# Shaping a minibinder against an ABM domain protein

The binder covers a patch where one of the target's helices ends and runs through a loop into a strand, a surface mixing small hydrophobic side chains, charges and exposed backbone. The target is an ABM domain-containing protein from Alphaproteobacteria.

Target sequence: MIRVTGEFRLPAESLGAATEPMARVIAASRVEPGCLGYAYAQDVLEPGLFRVMESWTDRAALDAHFTRPHMKRWQEERAALGLTGRTVSAHVVGASEVL

The starting design, an 89-residue helical minibinder: SNAEERQALQQIRNILNQVRTVLEIAAALGPSKAQKREIRRMVREILRLLRRALKARSNEERQRLIAQAREALNRLKAYVLQIMEEKER

Co-folded model of the target and the binder:
């Protein structure tokens, strides 16, 4: 299992315009085969700061994600929206434990 | 064991949550009557596999049925993604 974590920032003036593009890429990513979860979440203390959380069955599924048309579209849209500070890391994780 | 059973229940819950999410996404796309029928058929297959997993008498059989349900979920996702891509311009 591959866990993806990270963050990015959007300028305050872009937040309204970014909502629909983010909803679109999230919805499309959630229906990719091998996607176990996909979310962007705004930090409650820092407007414009988004936390990235994704889960993928394997590295092949994650690699395919970066070639999807909706990801290529999102990459263009987020650049136009002024997205900055993107740091995203992939982690190989083992079995989960119920807490 | 108890830990294996709790893990399996969490896996099943996660699959069901993903099915719910996929159905919400699909509904928003405005699928045709034929597409809705196919989606329902695919969902019924996932649910059948999960019900068998709940009744499994060994962890090995349970995990095999959960894996089959994930494969069926991936087929449902691929179908819904295809609909989504067809509706984009």
């Amino acid at each position: 299992m591959i866990r993806v974590t990270g963050e990015f920032r959007l300028p305050a003036e872009s937040l309204g315009a970014a909502t629909e593009p983010m909803a679109r890429v999230i919805a499309a990513s959630r229906v990719e085969p091998g996607c176990l979860g996909y979310a962007y979440a705004q930090d409650v203390l820092e407007p414009g700061l988004f936390r990235v959380m994704e889960s993928w069955t394997d590295r092949a599924a994650l690699d395919a994600h970066f070639t999807r048309p909706h990801m290529k579209r999102w990459q263009e849209e987020r650049a136009a929206l002024g997205l900055t500070g993107r740091t995203v890391s992939a982690h190989v994780v083992g079995a989960s434990e119920v807490l | 064991s108890n830990a294996e059973e709790r893990q399996a229940l969490q896996q099943i819950r996660n699959i069901l949550n993903q099915v719910r999410t996929v159905l919400e996404i699909a509904a928003a796309l405005g699928p045709s009557k034929a597409q809705k029928r196919e989606i329902r058929r695919m969902v019924r297959e996932i649910l059948r596999l999960l019900r068998r997993a709940l009744k499994a008498r060994s962890n090995e059989e349970r995990q095999r049925l959960i894996a089959q349900a994930r494969e069926a979920l991936n087929r449902l996702k691929a179908y819904v993604l295809q609909i989504m891509e067809e509706k984009e311009r």

All structures and binding outcomes here are computed predictions, and none comes from an experiment. Each step applies swaps to the working design, meaning the best one so far, and is judged against it. Target residues are always labelled as such, and all others belong to the binder.

1. Problem: Do T21->E and V43->A bring stronger binding than the starting design? Solution: Yes, stronger binding is predicted. On helix 1, T21 rests against target R30, whereas the negatively charged E21 forms a salt bridge with it. Position 43, on helix 2, makes no lasting contact either way, so the charge pair is the likelier cause. Both swaps enter the working design.

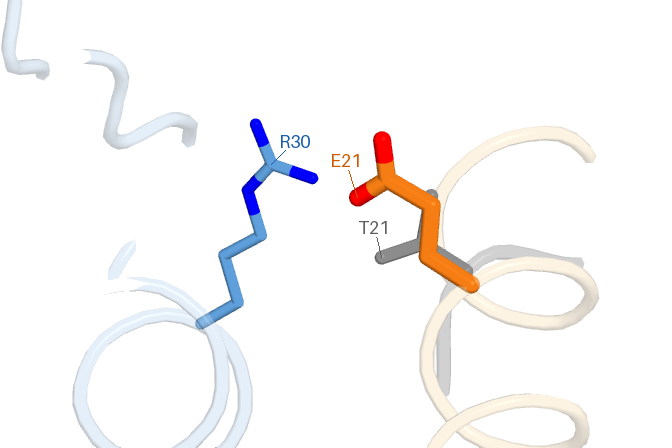
T21->E beside target R30, with the old side chain gray, the new one orange and the target residue blue. These views use one predicted model apiece and draw its polar contacts as dashes; the description keeps to bonds found in a majority of the models.

2. Problem: Is binding impaired by R70->M and M84->I? Solution: No, predicted binding is preserved. On helix 3, M70 grazes target L36, where R70 had no steady partner. I84 leans on target A28 as methionine did, one hydrophobic side chain standing in for another. Neither swap is kept.

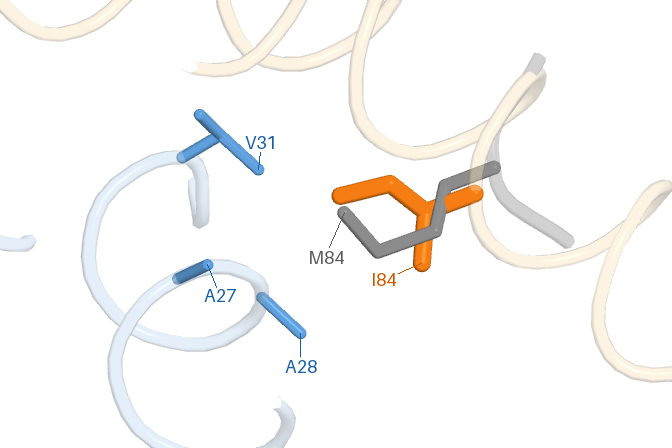
M84->I with target A27, A28 and V31.

3. Problem: Are Q7->H and I25->T neutral for binding? Solution: Yes, they are computed to be neutral. Position 7 skims target S96 and V98 either way. The smaller, more polar T25 keeps isoleucine's contact with target V31 but loses target A27, which seems dispensable here. The working design stands.

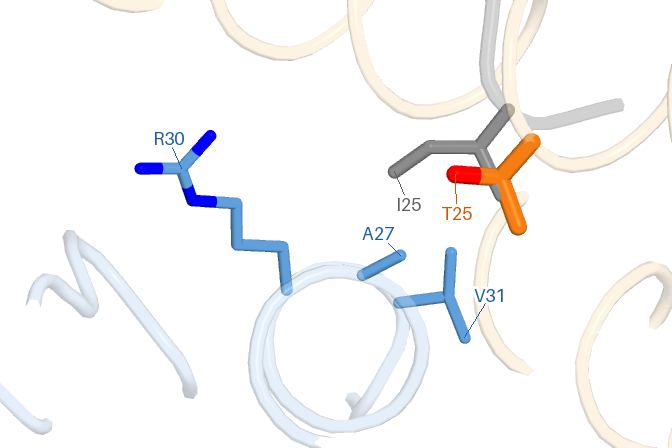
I25->T with target A27, R30 and V31.

4. Problem: Is the variant with A67->E and Y79->F predicted to be the better binder? Solution: No, it is predicted to be comparable. Neither helix 3 position engages the target before or after, so adding a charge and removing a hydroxyl plausibly go unnoticed. Both are dropped.

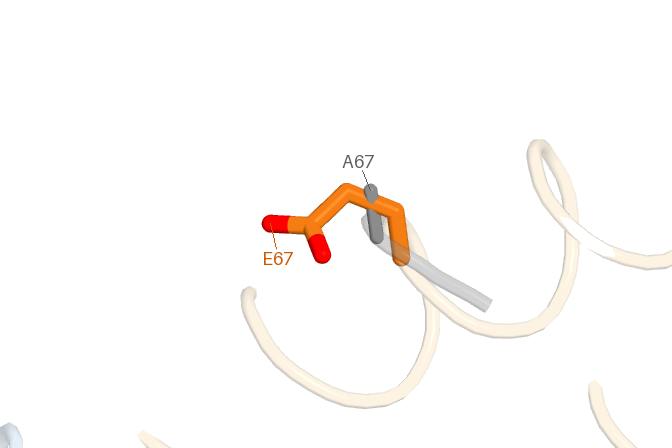
A67->E, with no target residue near enough to draw.

5. Problem: Do E21->T and M84->I strengthen binding? Solution: No, predicted binding weakens. Threonine gives up the salt bridge and only brushes target R30, while position 84 still meets target A28. Since M84->I was tolerated in step 2, the lost charge pair is the likely cause. E21 and M84 stay.

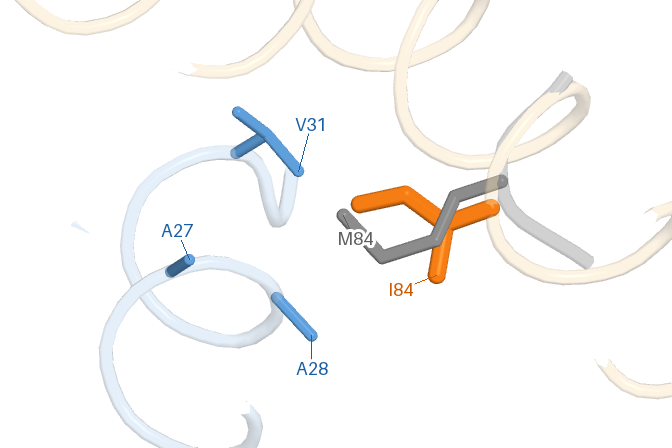
M84->I near target A27, A28 and V31.

6. Problem: Is binding impaired by E21->R and L81->I? Solution: Yes, severely, in the prediction. R21 loses hold of target R30, as might be expected of two positive charges. On helix 3, I81 retains leucine's contact with target V31 but not target E32, and Q18 comes away from target L36. Either swap could contribute, and neither is kept.

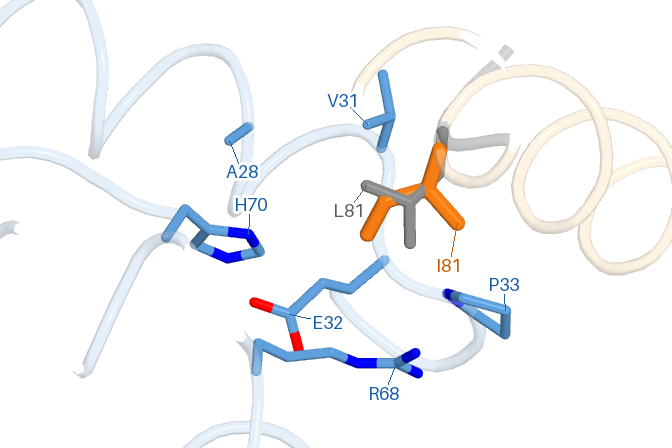
L81->I among target A28, V31, E32, P33, R68 and H70.

7. Problem: Are E21->Q and K77->F a neutral change? Solution: Yes, neutral as modelled. The uncharged Q21 loses the salt bridge and scarcely reaches target R30. On helix 3, F77 covers target V31, E32 and P33 as lysine did, but cannot hydrogen-bond to the backbone of target C35. Q18 now bonds there, perhaps compensating. The working design is unchanged.

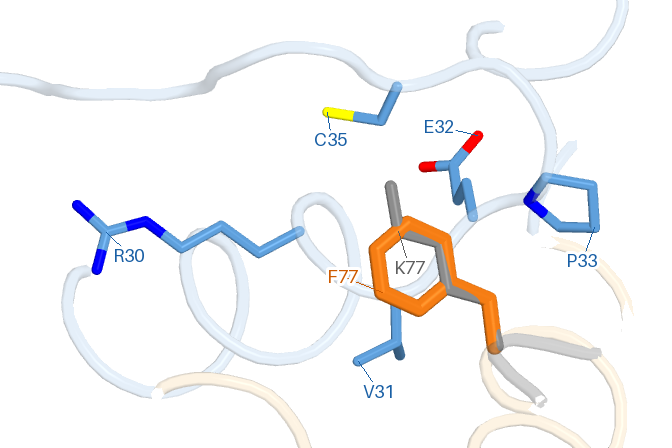
K77->F with target R30, V31, E32, P33 and C35.

8. Problem: Is the variant with E21->Q and I25->W the better binder? Solution: No, it is predicted to be far worse. It cannot be placed reliably on the target, so its contacts are unknown. Q21 was tolerated in step 7, which suggests that tryptophan is too bulky for the spot I25 fills against target A27 and V31. Both are discarded.

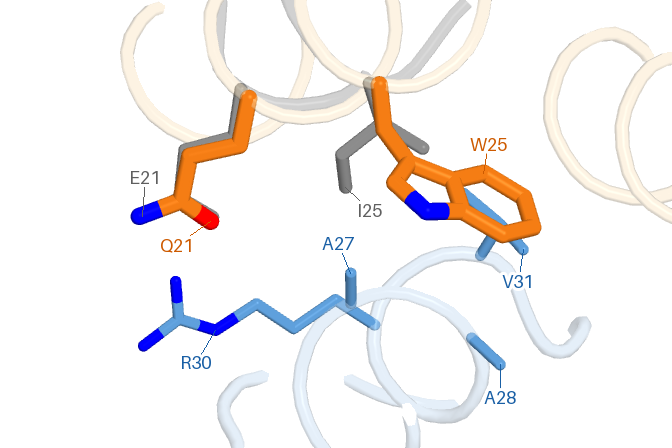
I25->W and E21->Q with target A27, A28, R30 and V31.

9. Problem: Do E21->A and M84->Q bring stronger binding? Solution: No, computed binding weakens sharply. Alanine, short and uncharged, loses target R30 altogether. Q84 still lies against target A28, but offers a polar amide to a hydrophobic partner. Both changes may cost something, and neither is kept.

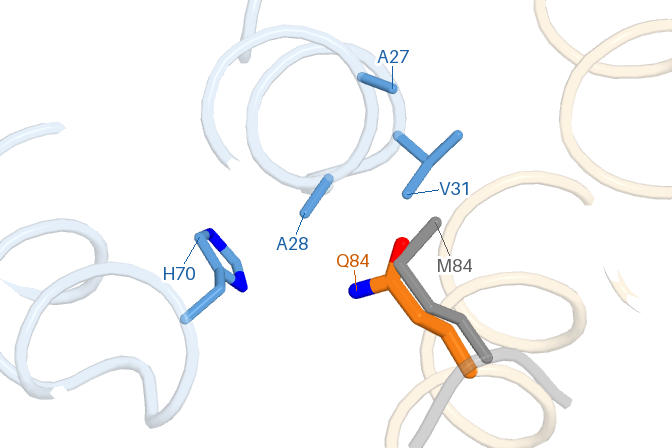
M84->Q with target A27, A28, V31 and H70.

10. Problem: Do R57->K and E88->D impair binding? Solution: No, it is expected to hold. Both swaps conserve charge. Position 57 sits in a loop with no steady target contact, and shortening E88 on helix 3 removes only a glancing touch on target R73. The working design stands.

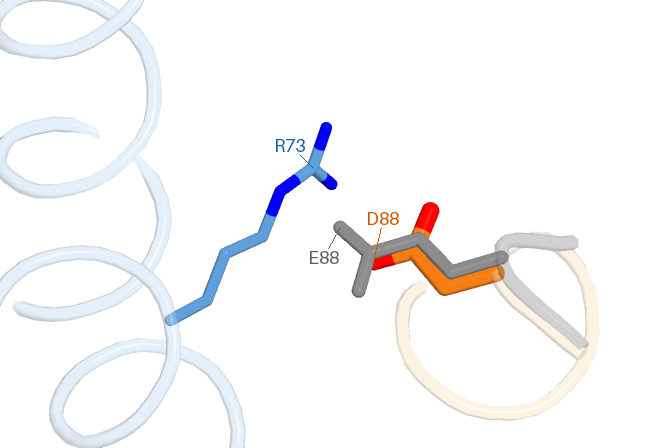
E88->D beside target R73.

11. Problem: Are N74->M and K77->F neutral for binding? Solution: No, they are predicted to be very detrimental. No trustworthy bound arrangement emerges. Previously, N74 and K77 hydrogen-bonded to the backbone of target G34 and C35 respectively, which neither new side chain can do. F77 was tolerated in step 7, so losing N74, or both bonds together, may be responsible. Both are dropped.

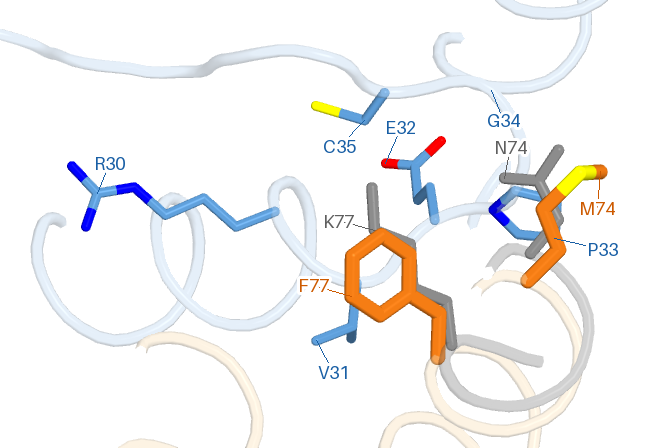
K77->F and N74->M along target R30 through C35.

12. Problem: Does the variant with E21->A and E85->D bind better? Solution: No, it is predicted to be much worse. The salt bridge to target R30 disappears, as does the faint contact of E85, on helix 3, with target P69. Q18 also leaves target L36. K77 gains a hydrogen bond to the backbone of target R30, apparently too little to compensate. Neither swap is kept.

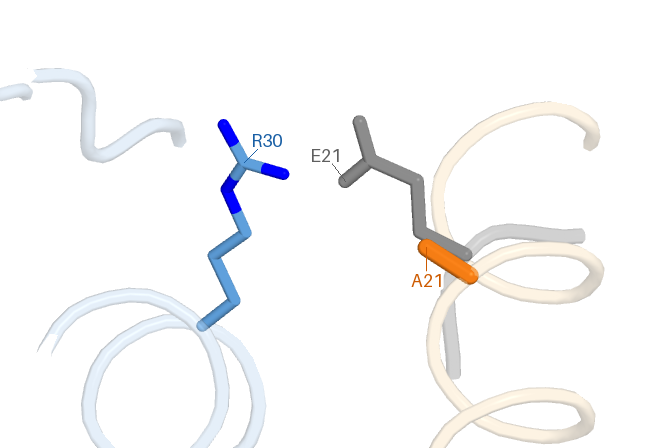
E21->A beside target R30.

13. Problem: Do Q18->M and V22->T bring stronger binding than the working design? Solution: Yes, modelled binding strengthens. On helix 1, M18 takes over glutamine's contact with target L36, plausibly a better hydrophobic match. T22 touches target V31 more lightly than valine did, and K77 adds a hydrogen bond to the backbone of target R30. The credit cannot be divided, and both swaps carry forward.

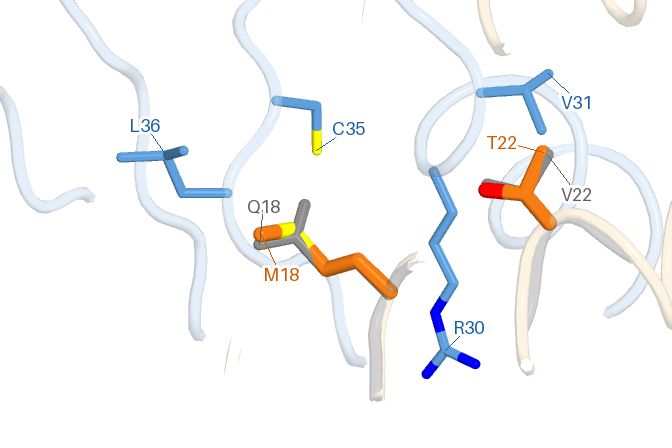
Q18->M and V22->T with target R30, V31, C35 and L36.

14. Problem: Is binding impaired by V80->E and E88->Y? Solution: Yes, a large loss is predicted. V80, on helix 3, nestles against target V31, which E80 hardly meets. Position 88 grazes target R73 either way. Placing a charge at a hydrophobic contact is the likelier problem. Both are discarded.

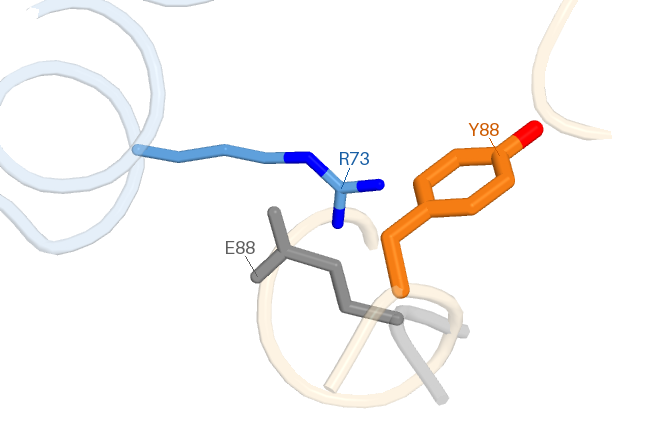
E88->Y beside target R73.

15. Problem: Are N74->E and K77->E a neutral change? Solution: No, they are computed to be highly detrimental. The binder sits differently, without its hydrogen bonds to the backbone of target R30, G34 and C35. E74 has no stable partner, while E77 forms a salt bridge with target R68 and rests on target P69. Glutamate cannot donate hydrogen bonds and may be repelled by target E32. Neither swap is kept.

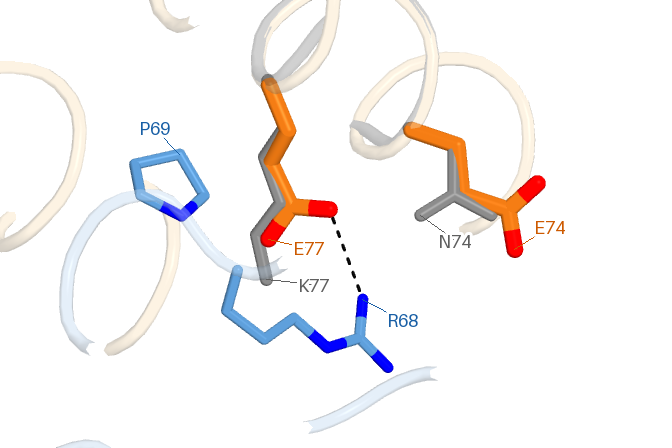
K77->E and N74->E with target R68 and P69, the old binder overlaid on the new pose.

16. Problem: Is the variant with N59->Q and M84->V the better binder? Solution: No, it is predicted to be comparable. Position 59, on helix 3, stays clear of the interface. The shorter V84 trades firm contact with target A28 for light touches on target A28 and V31. T22 settles against target V31, possibly offsetting this. The working design stands.

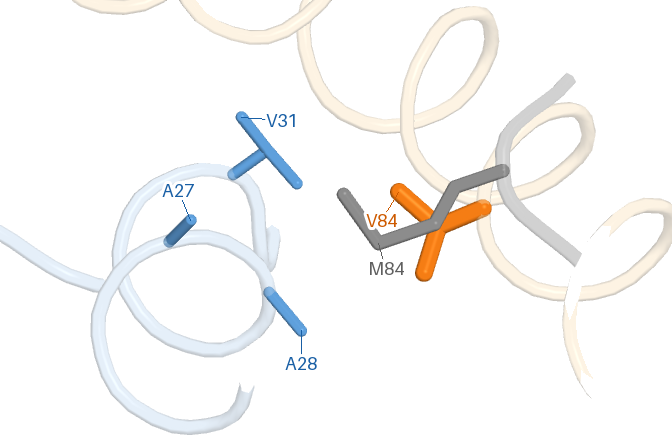
M84->V with target A27, A28 and V31.

17. Problem: Do N14->H and R70->M strengthen binding? Solution: Yes, stronger binding is predicted. Neither old residue held the target. Now H14, on helix 1, lies against target L36 and hydrogen-bonds to its backbone, while M70 meets the same leucine from helix 3. R70->M brought no evident gain in step 2, so it may need these new neighbours, or H14 may do most of the work. Both carry forward.

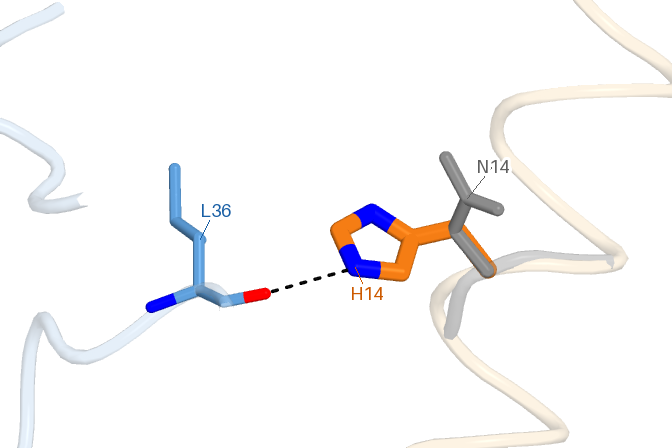
N14->H beside target L36.

18. Problem: Is binding impaired by N74->W and L81->N? Solution: Yes, predicted binding is impaired. W74 spreads over target P33, G34, C35, L36 and T57, but loses the backbone hydrogen bond to target G34. The polar N81 only brushes target V31 and R68, where leucine pressed on target V31 and E32. Extra contact, including that of M84 with target V31, apparently cannot repay these losses. Both are dropped.

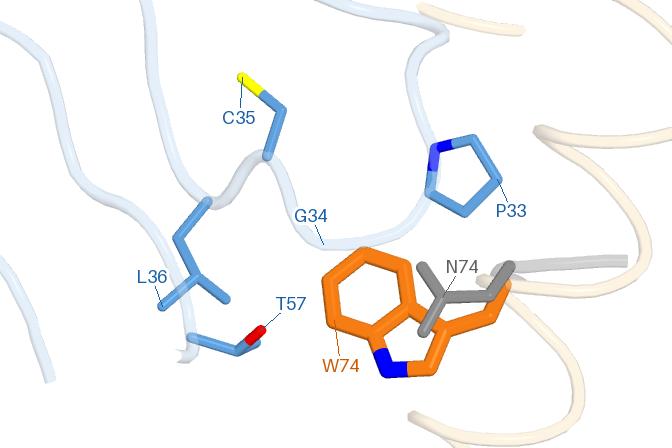
N74->W with target P33, G34, C35, L36 and T57.

The best design comes from step 17 and is predicted to bind far better than the start, with a confidently modelled interface. It carries N14->H, Q18->M, T21->E, V22->T, V43->A and R70->M.

Final sequence: SNAEERQALQQIRHILNMVRETLEIAAALGPSKAQKREIRRMAREILRLLRRALKARSNEERQRLIAQAMEALNRLKAYVLQIMEEKER

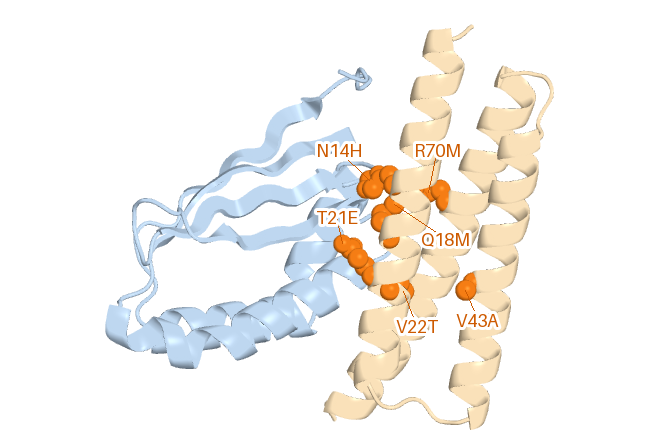
The final complex, with the target pale blue, the binder pale orange and side chains that differ from the start as orange spheres.

Against this target, the predictions favor an interface carried by helices 1 and 3. They prefer glutamate at 21 opposite target R30, although glutamine passes in one pairing, and they favor surrounding target L36 with H14 and the hydrophobic M18 and M70. Hydrogen-bond donors N74 and K77 suit the target's exposed backbone, with F77 tolerated in a variant where Q18 supplies the missing bond. T22 and the hydrophobic I25, V80 and L81 enclose target V31, while methionine, isoleucine or valine serves at 84, beside target A28.

Because the swaps came in pairs, the warnings are inferences. The predictions argue against alanine, threonine or arginine at 21, great bulk at 25, charged or polar residues at 80, 81 and 84, and giving up the backbone hydrogen bond at 74, even for broader contact.